The target is a universal stress protein from Burkholderiales: MFTKIMIPTDGSVLGDIAAAEGIRTAAKLGAEVFFIHVAREYEKSGLGKSISKADYEAAVKVAGEKILHPLELFASEMGVKHKSILGIANHIALAIVREAREYGCDMIFIGSNGCAGWDHVLMGSVSNKVLASAEIPVLVYRLREDELPDDSPNYHESAVFVFPPA

The starting binder is a nanobody, numbered sequentially rather than by an antibody scheme: QVQLVESGGGLVQAGGSLRLSCAASGYTYPIYFMGWFRQAPGKEREGVAAMNIILGRPLYADSVKGRFTISRDKGKNTVYLQMDSLKPEDTATYYCAALTVGPGGYRKIHWGQGTQVTVSS

Here is the predicted structure of the unmutated complex.
């Protein structure tokens, strides 16, 4: 029986849907949830002269808290015991697997959809790497589009909720 | 099945404000996102603002950040778009959209009929 579920999150539209379903799943199982958001490490050459490491890490903390806080609120509303982990690492999937081991998680609940192209569901590189490296069960939550009617108006469903990263 | 009822459009002078609302009914599966898209004549429909109505997390197009605010009426599947500091380039038909997620993770986008917003200079 699954009792401790790690839910990685990136604050994306599709990632949020997966995280919310992970919380609902944990509620049905009576499981505790461990949210994790991992930001990349400071790269001096990539950021130029406009931001220091200290300023970068402060911004990452603020952004991570904004990503995690709504999930914490929803988990509380659902009566789900939870903890939140904010990490900084260059290899995001390995950090997720390491923290899942550290907290004794017995499942990783992860969305298959990343910030991918507007016209297809892409298994995110993080999800693939977690699946390849995890030693515990991984539930991959997949979002799919309904089939469009042959005579439907031309619209781009994948573009409906795609915004630049915050 | 899913019906989106929009209201609040109209004519306003530049610098003015409008508040749009959209209420969803007839849904069988959970609505995860509701939001607003707009289309000016001769242009492609573009996202304006959206909200994960389960989590309360808003998203904004860069062109409207700081001027527009999306909010929800929790538990009622209703969203509002407060549009402040309106500009003539905000003139468009504004469409409410809702994203439902059914069994097996199938997602579907539902559209309202649109409401006109006209900003005079």

The site combines a helical face of the target (V13 to R24, K66 to E77), a stretch around R144, and the aromatic pair F161 and F163 near the C-terminus. The binder's CDR1 meets I17 and E21, CDR2 reaches D16, F74 and F163, and CDR3 pairs backbone to backbone with R144. All structures and changes in binding described here come from computation, not experiment.

The first variant, N52F/G104S, is predicted to impair binding severely. Binder N52 only grazes the target's D16 and I17, as G104 does R142 and R144, yet the variant has no reliable docked position. Either larger side chain may lack room, but such slight contacts do not settle the cause.

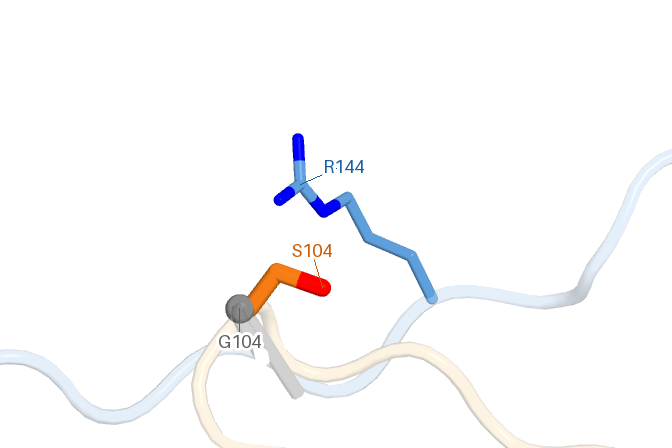
G104S near target R144, with the variant laid onto the earlier pose; in close-ups the old side chain is gray, the new one orange and target residues blue. These views use one predicted model apiece and draw its polar contacts as dashes; some don't hold up in repeat predictions, and the text doesn't count them.

With R107L in CDR3, predicted binding is stronger. The arginine's salt bridge to target E145 goes, as does binder F37's contact with F161. The leucine, however, packs against the target's L143, R144, E145 and F161, keeps the backbone hydrogen bond to R144 and adds one to D146. Nonpolar packing seems worth more here than the charge pair. This variant becomes the best design so far.

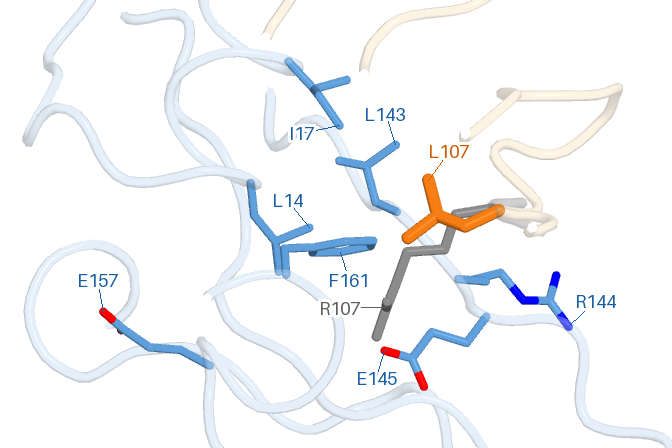
R107L among target L143, R144, E145 and F161.

P30V/V101P is predicted to be very damaging, and no convincing complex forms. Binder P30 has little contact with target R24, and V101 little with I17, Y141 and L143. Moving prolines changes the shapes a loop can adopt, which may matter more than those contacts.

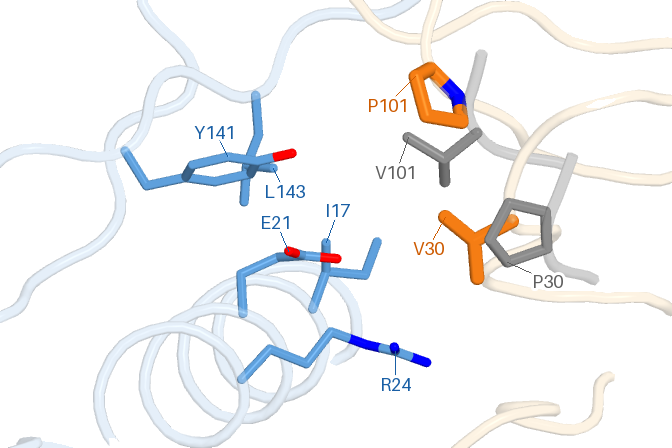
P30V/V101P with target I17, R24, Y141 and L143.

L59M/G104Q is predicted to be tolerated, without a clear gain, and is not kept. The methionine in CDR2 retains leucine's packing on target F163 and also reaches V13. Glutamine, like glycine, merely brushes R144, so position 104 can evidently hold a larger residue.

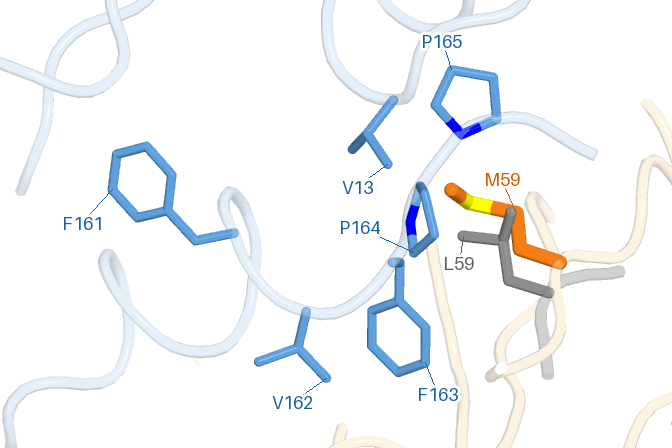
L59M beside target V13 and F163.

Predicted binding is far weaker with L55H, which leaves the binder's placement uncertain. Binder L55 lies against the target's D16, P70, L71 and F74, a mostly nonpolar patch. A flat, polar imidazole probably fits it poorly.

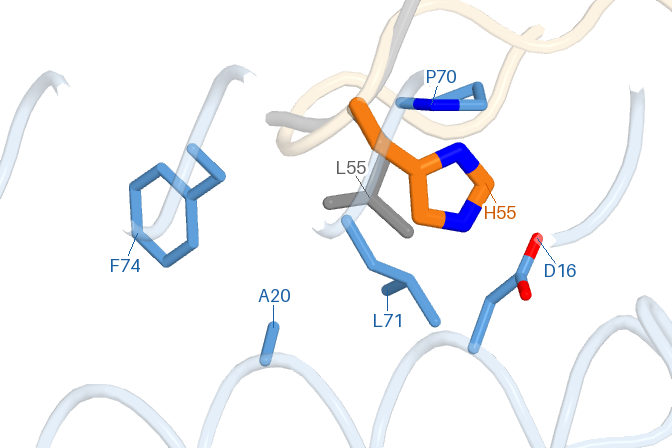
L55H laid onto the earlier pose, near target D16, P70, L71 and F74.

Y32D/F33R is predicted to impair binding greatly, with no dependable model of the complex. Binder Y32 packs on target I17 and E21 and hydrogen-bonds to E21 and R24, while F33 covers V13 and I17. Charges replace both rings over a partly hydrophobic surface, and aspartate may also repel E21.

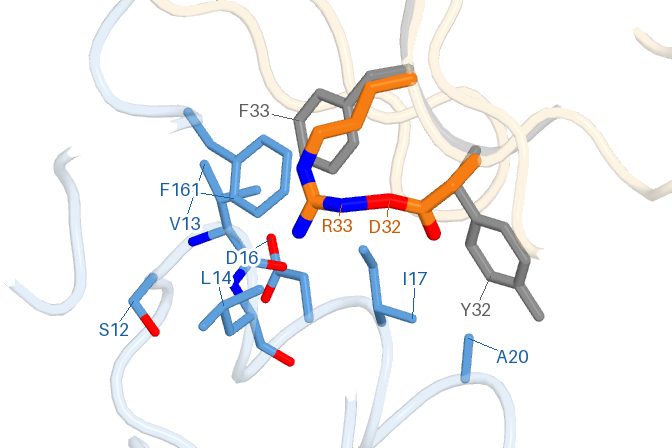
Y32D/F33R laid onto the earlier pose, near target V13, D16 and I17.

P30E/L55I is predicted to improve binding greatly. Where proline hardly reaches target R24, glutamate forms a salt bridge with it, despite the like charge of nearby E21. Isoleucine keeps leucine's packing partners. Binder Y32 gives up its hydrogen bond to R24, and G104 gains one through its backbone to R144. The salt bridge is a plausible source of the gain, though the edits are not separated. Both are carried forward.

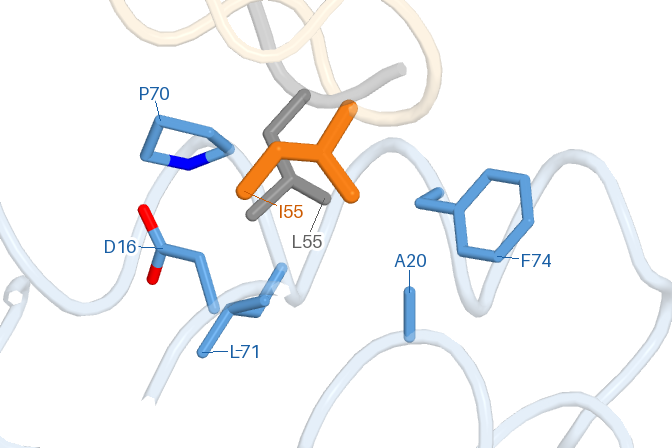
L55I against target D16, P70, L71 and F74.

Adding F33Y/P103E makes predicted binding stronger again. Tyrosine preserves the ring's packing on target V13 and I17, also contacts F161, and hydrogen-bonds to the backbone of V13. Position 103 in CDR3 makes no lasting contact as either residue. The contacts point to the hydroxyl, but an indirect effect of E103 remains possible. This is now the best design so far.

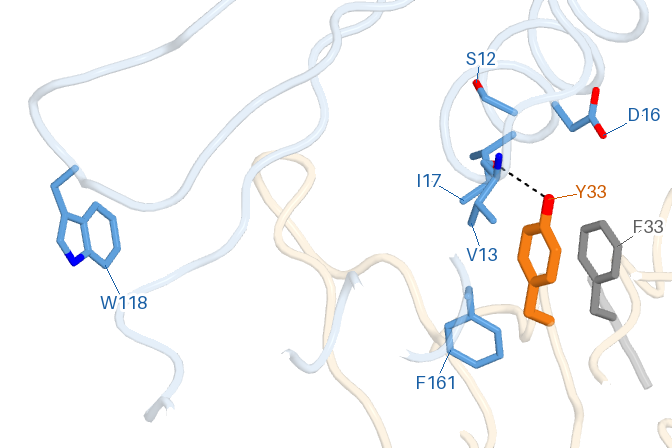
F33Y with target V13, I17 and F161.

I54V/L107A is predicted to be damaging. Valine still touches target F74, as isoleucine does. Alanine retains the backbone bond to R144 but loses the packing that leucine now makes on L14 and R144. That loss probably contributes, and binder Y32's restored hydrogen bond to R24 does not compensate.

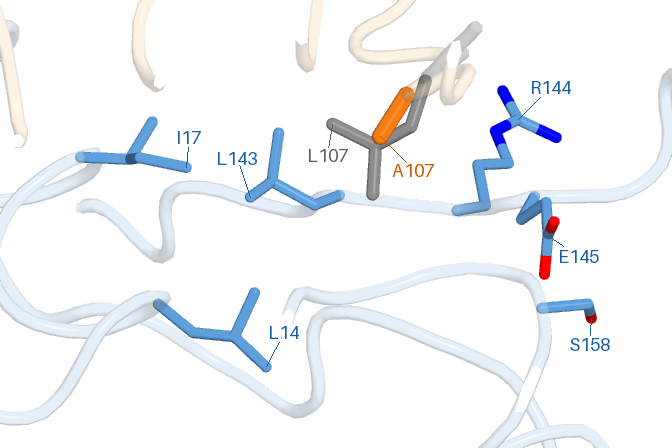
L107A near target L14 and R144.

For Y32K/R57L, predicted binding is much weaker and the docking unreliable. The edits remove the tyrosine on target I17 and E21, along with a CDR2 arginine that packs on D16, I67 and P70, forms a salt bridge with D16 and hydrogen-bonds to the backbone of K66 and I67. Either loss could be responsible.

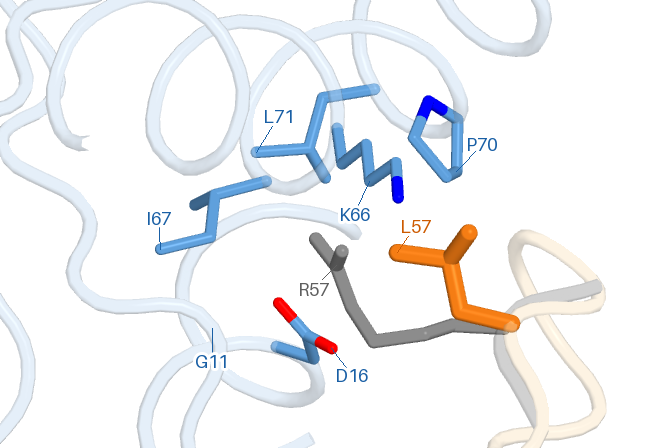
R57L laid onto the earlier pose, near target D16, K66, I67 and P70.

R57K/L99Y is predicted to impair binding. Lysine keeps the salt bridge to target D16, but bonds to the backbone of G11 instead of K66 and I67. In CDR3, tyrosine trades leucine's packing on F161 for packing and a hydrogen bond at V160. Charge alone may not replace arginine's branched head, although the second edit clouds that reading.

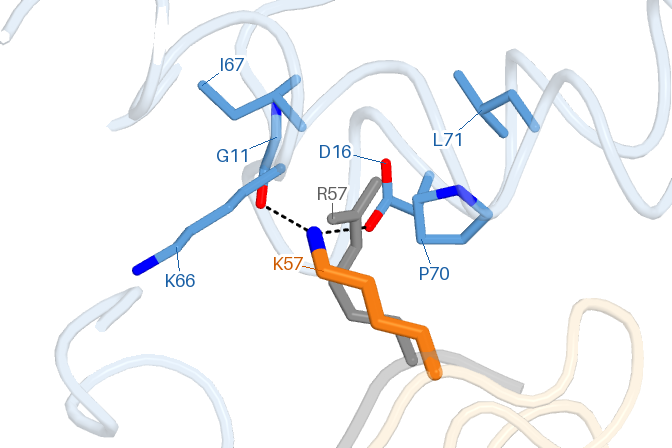
R57K with target G11, D16, K66 and I67.

E30P/Y33F, which restores two starting residues, is predicted to be highly damaging. The salt bridge to target R24 and the hydrogen bond to V13 disappear, while the ring's packing remains; binder L107 also leaves L14. Since I55 and E103 are still present, the CDR1 pair evidently matters, though each residue's share is unknown.

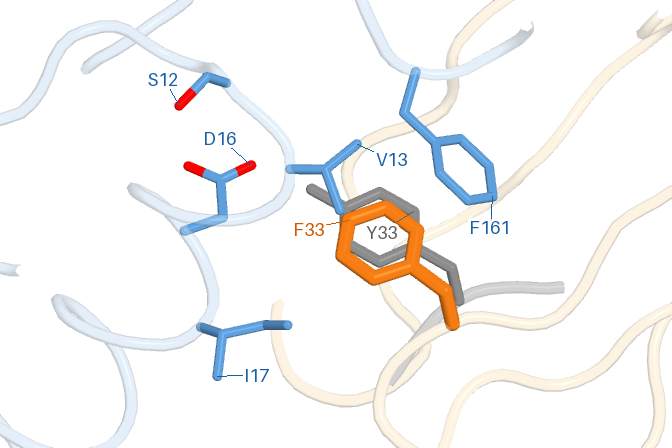
Y33F beside target V13, I17 and F161.

With R57I alone, predicted binding is weaker. Isoleucine packs on target D16 and P70 but can make neither the salt bridge nor the hydrogen bonds to K66 and I67. New packing by binder I54 on R24 and I55 on A20 falls short, suggesting that arginine's polar contacts are valuable.

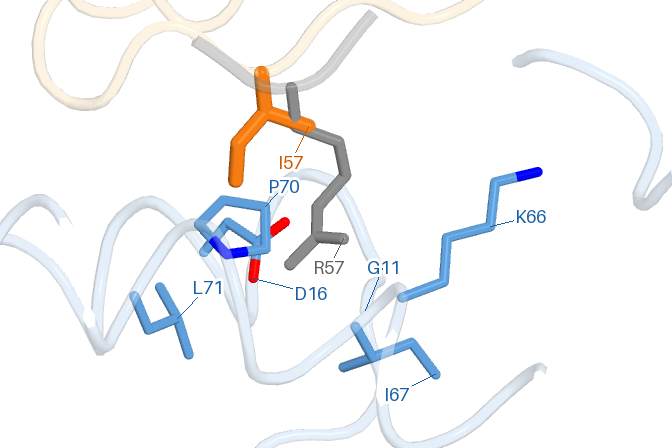
R57I near target D16, K66, I67 and P70.

A50W/I55N is predicted to impair binding sharply, and yields no trustworthy complex. Binder A50 already touches target F163, so tryptophan may crowd it. Asparagine puts a polar amide where isoleucine covers P70, L71 and F74, echoing the histidine variant.

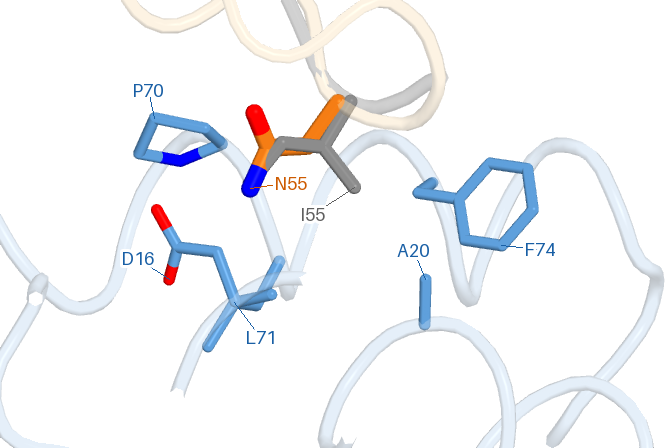
I55N laid onto the earlier pose, near target P70, L71 and F74.

L107F leaves predicted binding about the same and is not adopted. The ring keeps leucine's contacts with target L14 and R144, adds packing on L143 and E145, and gains a backbone bond to D146. Binder R45 and H110 also reach H156 and D150, respectively. The contacts do not explain why these additions bring no clear gain.

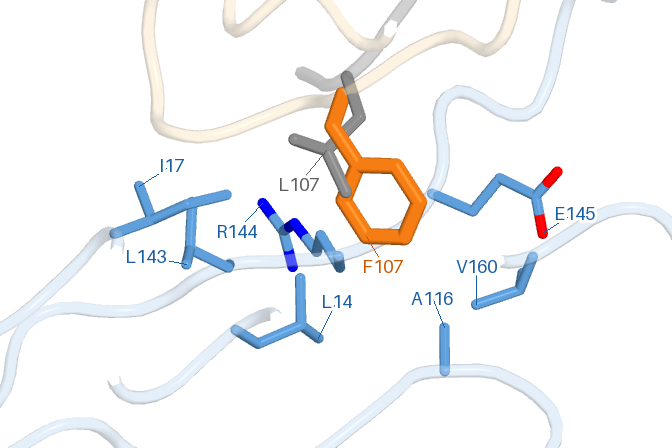
L107F among target L14, L143, R144 and E145.

Y106R is predicted to be neutral, so the CDR3 tyrosine stays. Its packing on target W118 and R144 and its hydrogen bond to R144 give way to a salt bridge with D146, apparently an even exchange.

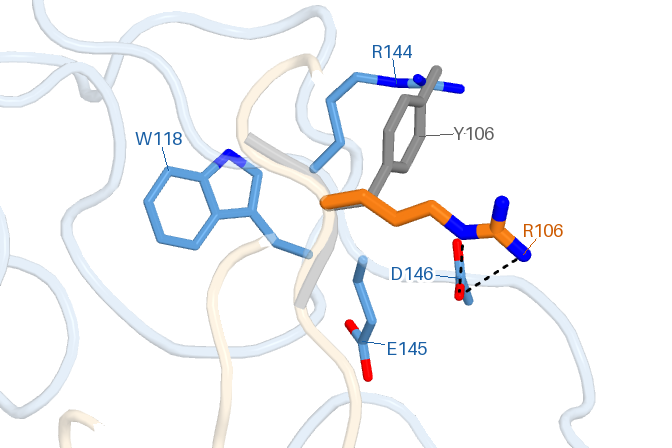
Y106R with target W118, R144 and D146.

Predicted binding is weaker for Y32G/A50S. Glycine abandons the tyrosine's contacts with target I17 and E21, and serine touches F161 rather than F163. Binder F37 picks up F163 and I54 reaches R24, but V101 loses L143 and L107 loses L14. The missing ring is a likely cause, though not an isolated one.

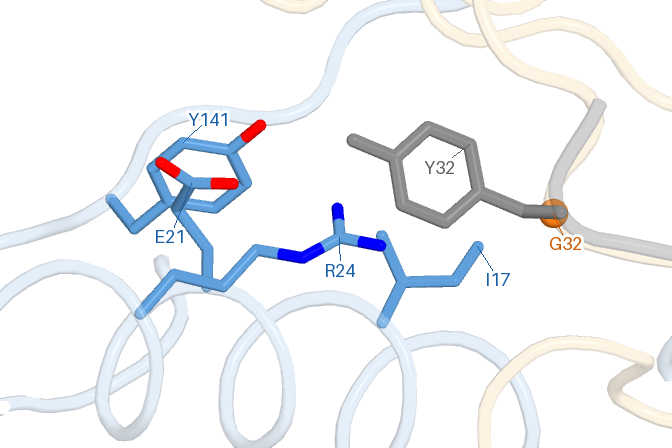
Y32G near target I17, E21 and R24.

The best design overall carries P30E/F33Y/L55I/P103E/R107L. Its interface is modelled with confidence, and its predicted binding is far stronger than that of the starting nanobody: QVQLVESGGGLVQAGGSLRLSCAASGYTYEIYYMGWFRQAPGKEREGVAAMNIIIGRPLYADSVKGRFTISRDKGKNTVYLQMDSLKPEDTATYYCAALTVGEGGYLKIHWGQGTQVTVSS

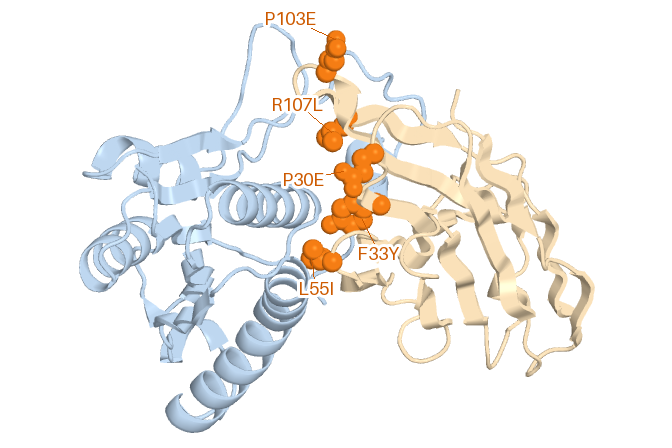
The final complex, with the target pale blue, the binder pale orange and side chains that differ from the start as orange spheres.

Against this target, the predictions favor aliphatic and aromatic packing backed by well-placed polar contacts. In CDR1, that means glutamate at 30 facing target R24, tyrosine at 32 on I17 and E21, and tyrosine at 33 reaching the V13 backbone. In CDR2, position 55 needs a branched hydrophobe for the patch of P70, L71 and F74, and 57 does best as arginine, linking D16 to the backbone of K66 and I67. CDR3 keeps its backbone pairing with target R144, with leucine or phenylalanine at 107. Binder A50, L59 and L99 cover the target's F163 and F161, while positions 59, 104 and 106 allow some variation.

The predictions argue against polar residues at 55 and against replacing R57. With less certainty, because the edits come in pairs, they also disfavor removing the CDR1 rings, shrinking 107, adding bulk at 50 or 52, and placing proline at 101.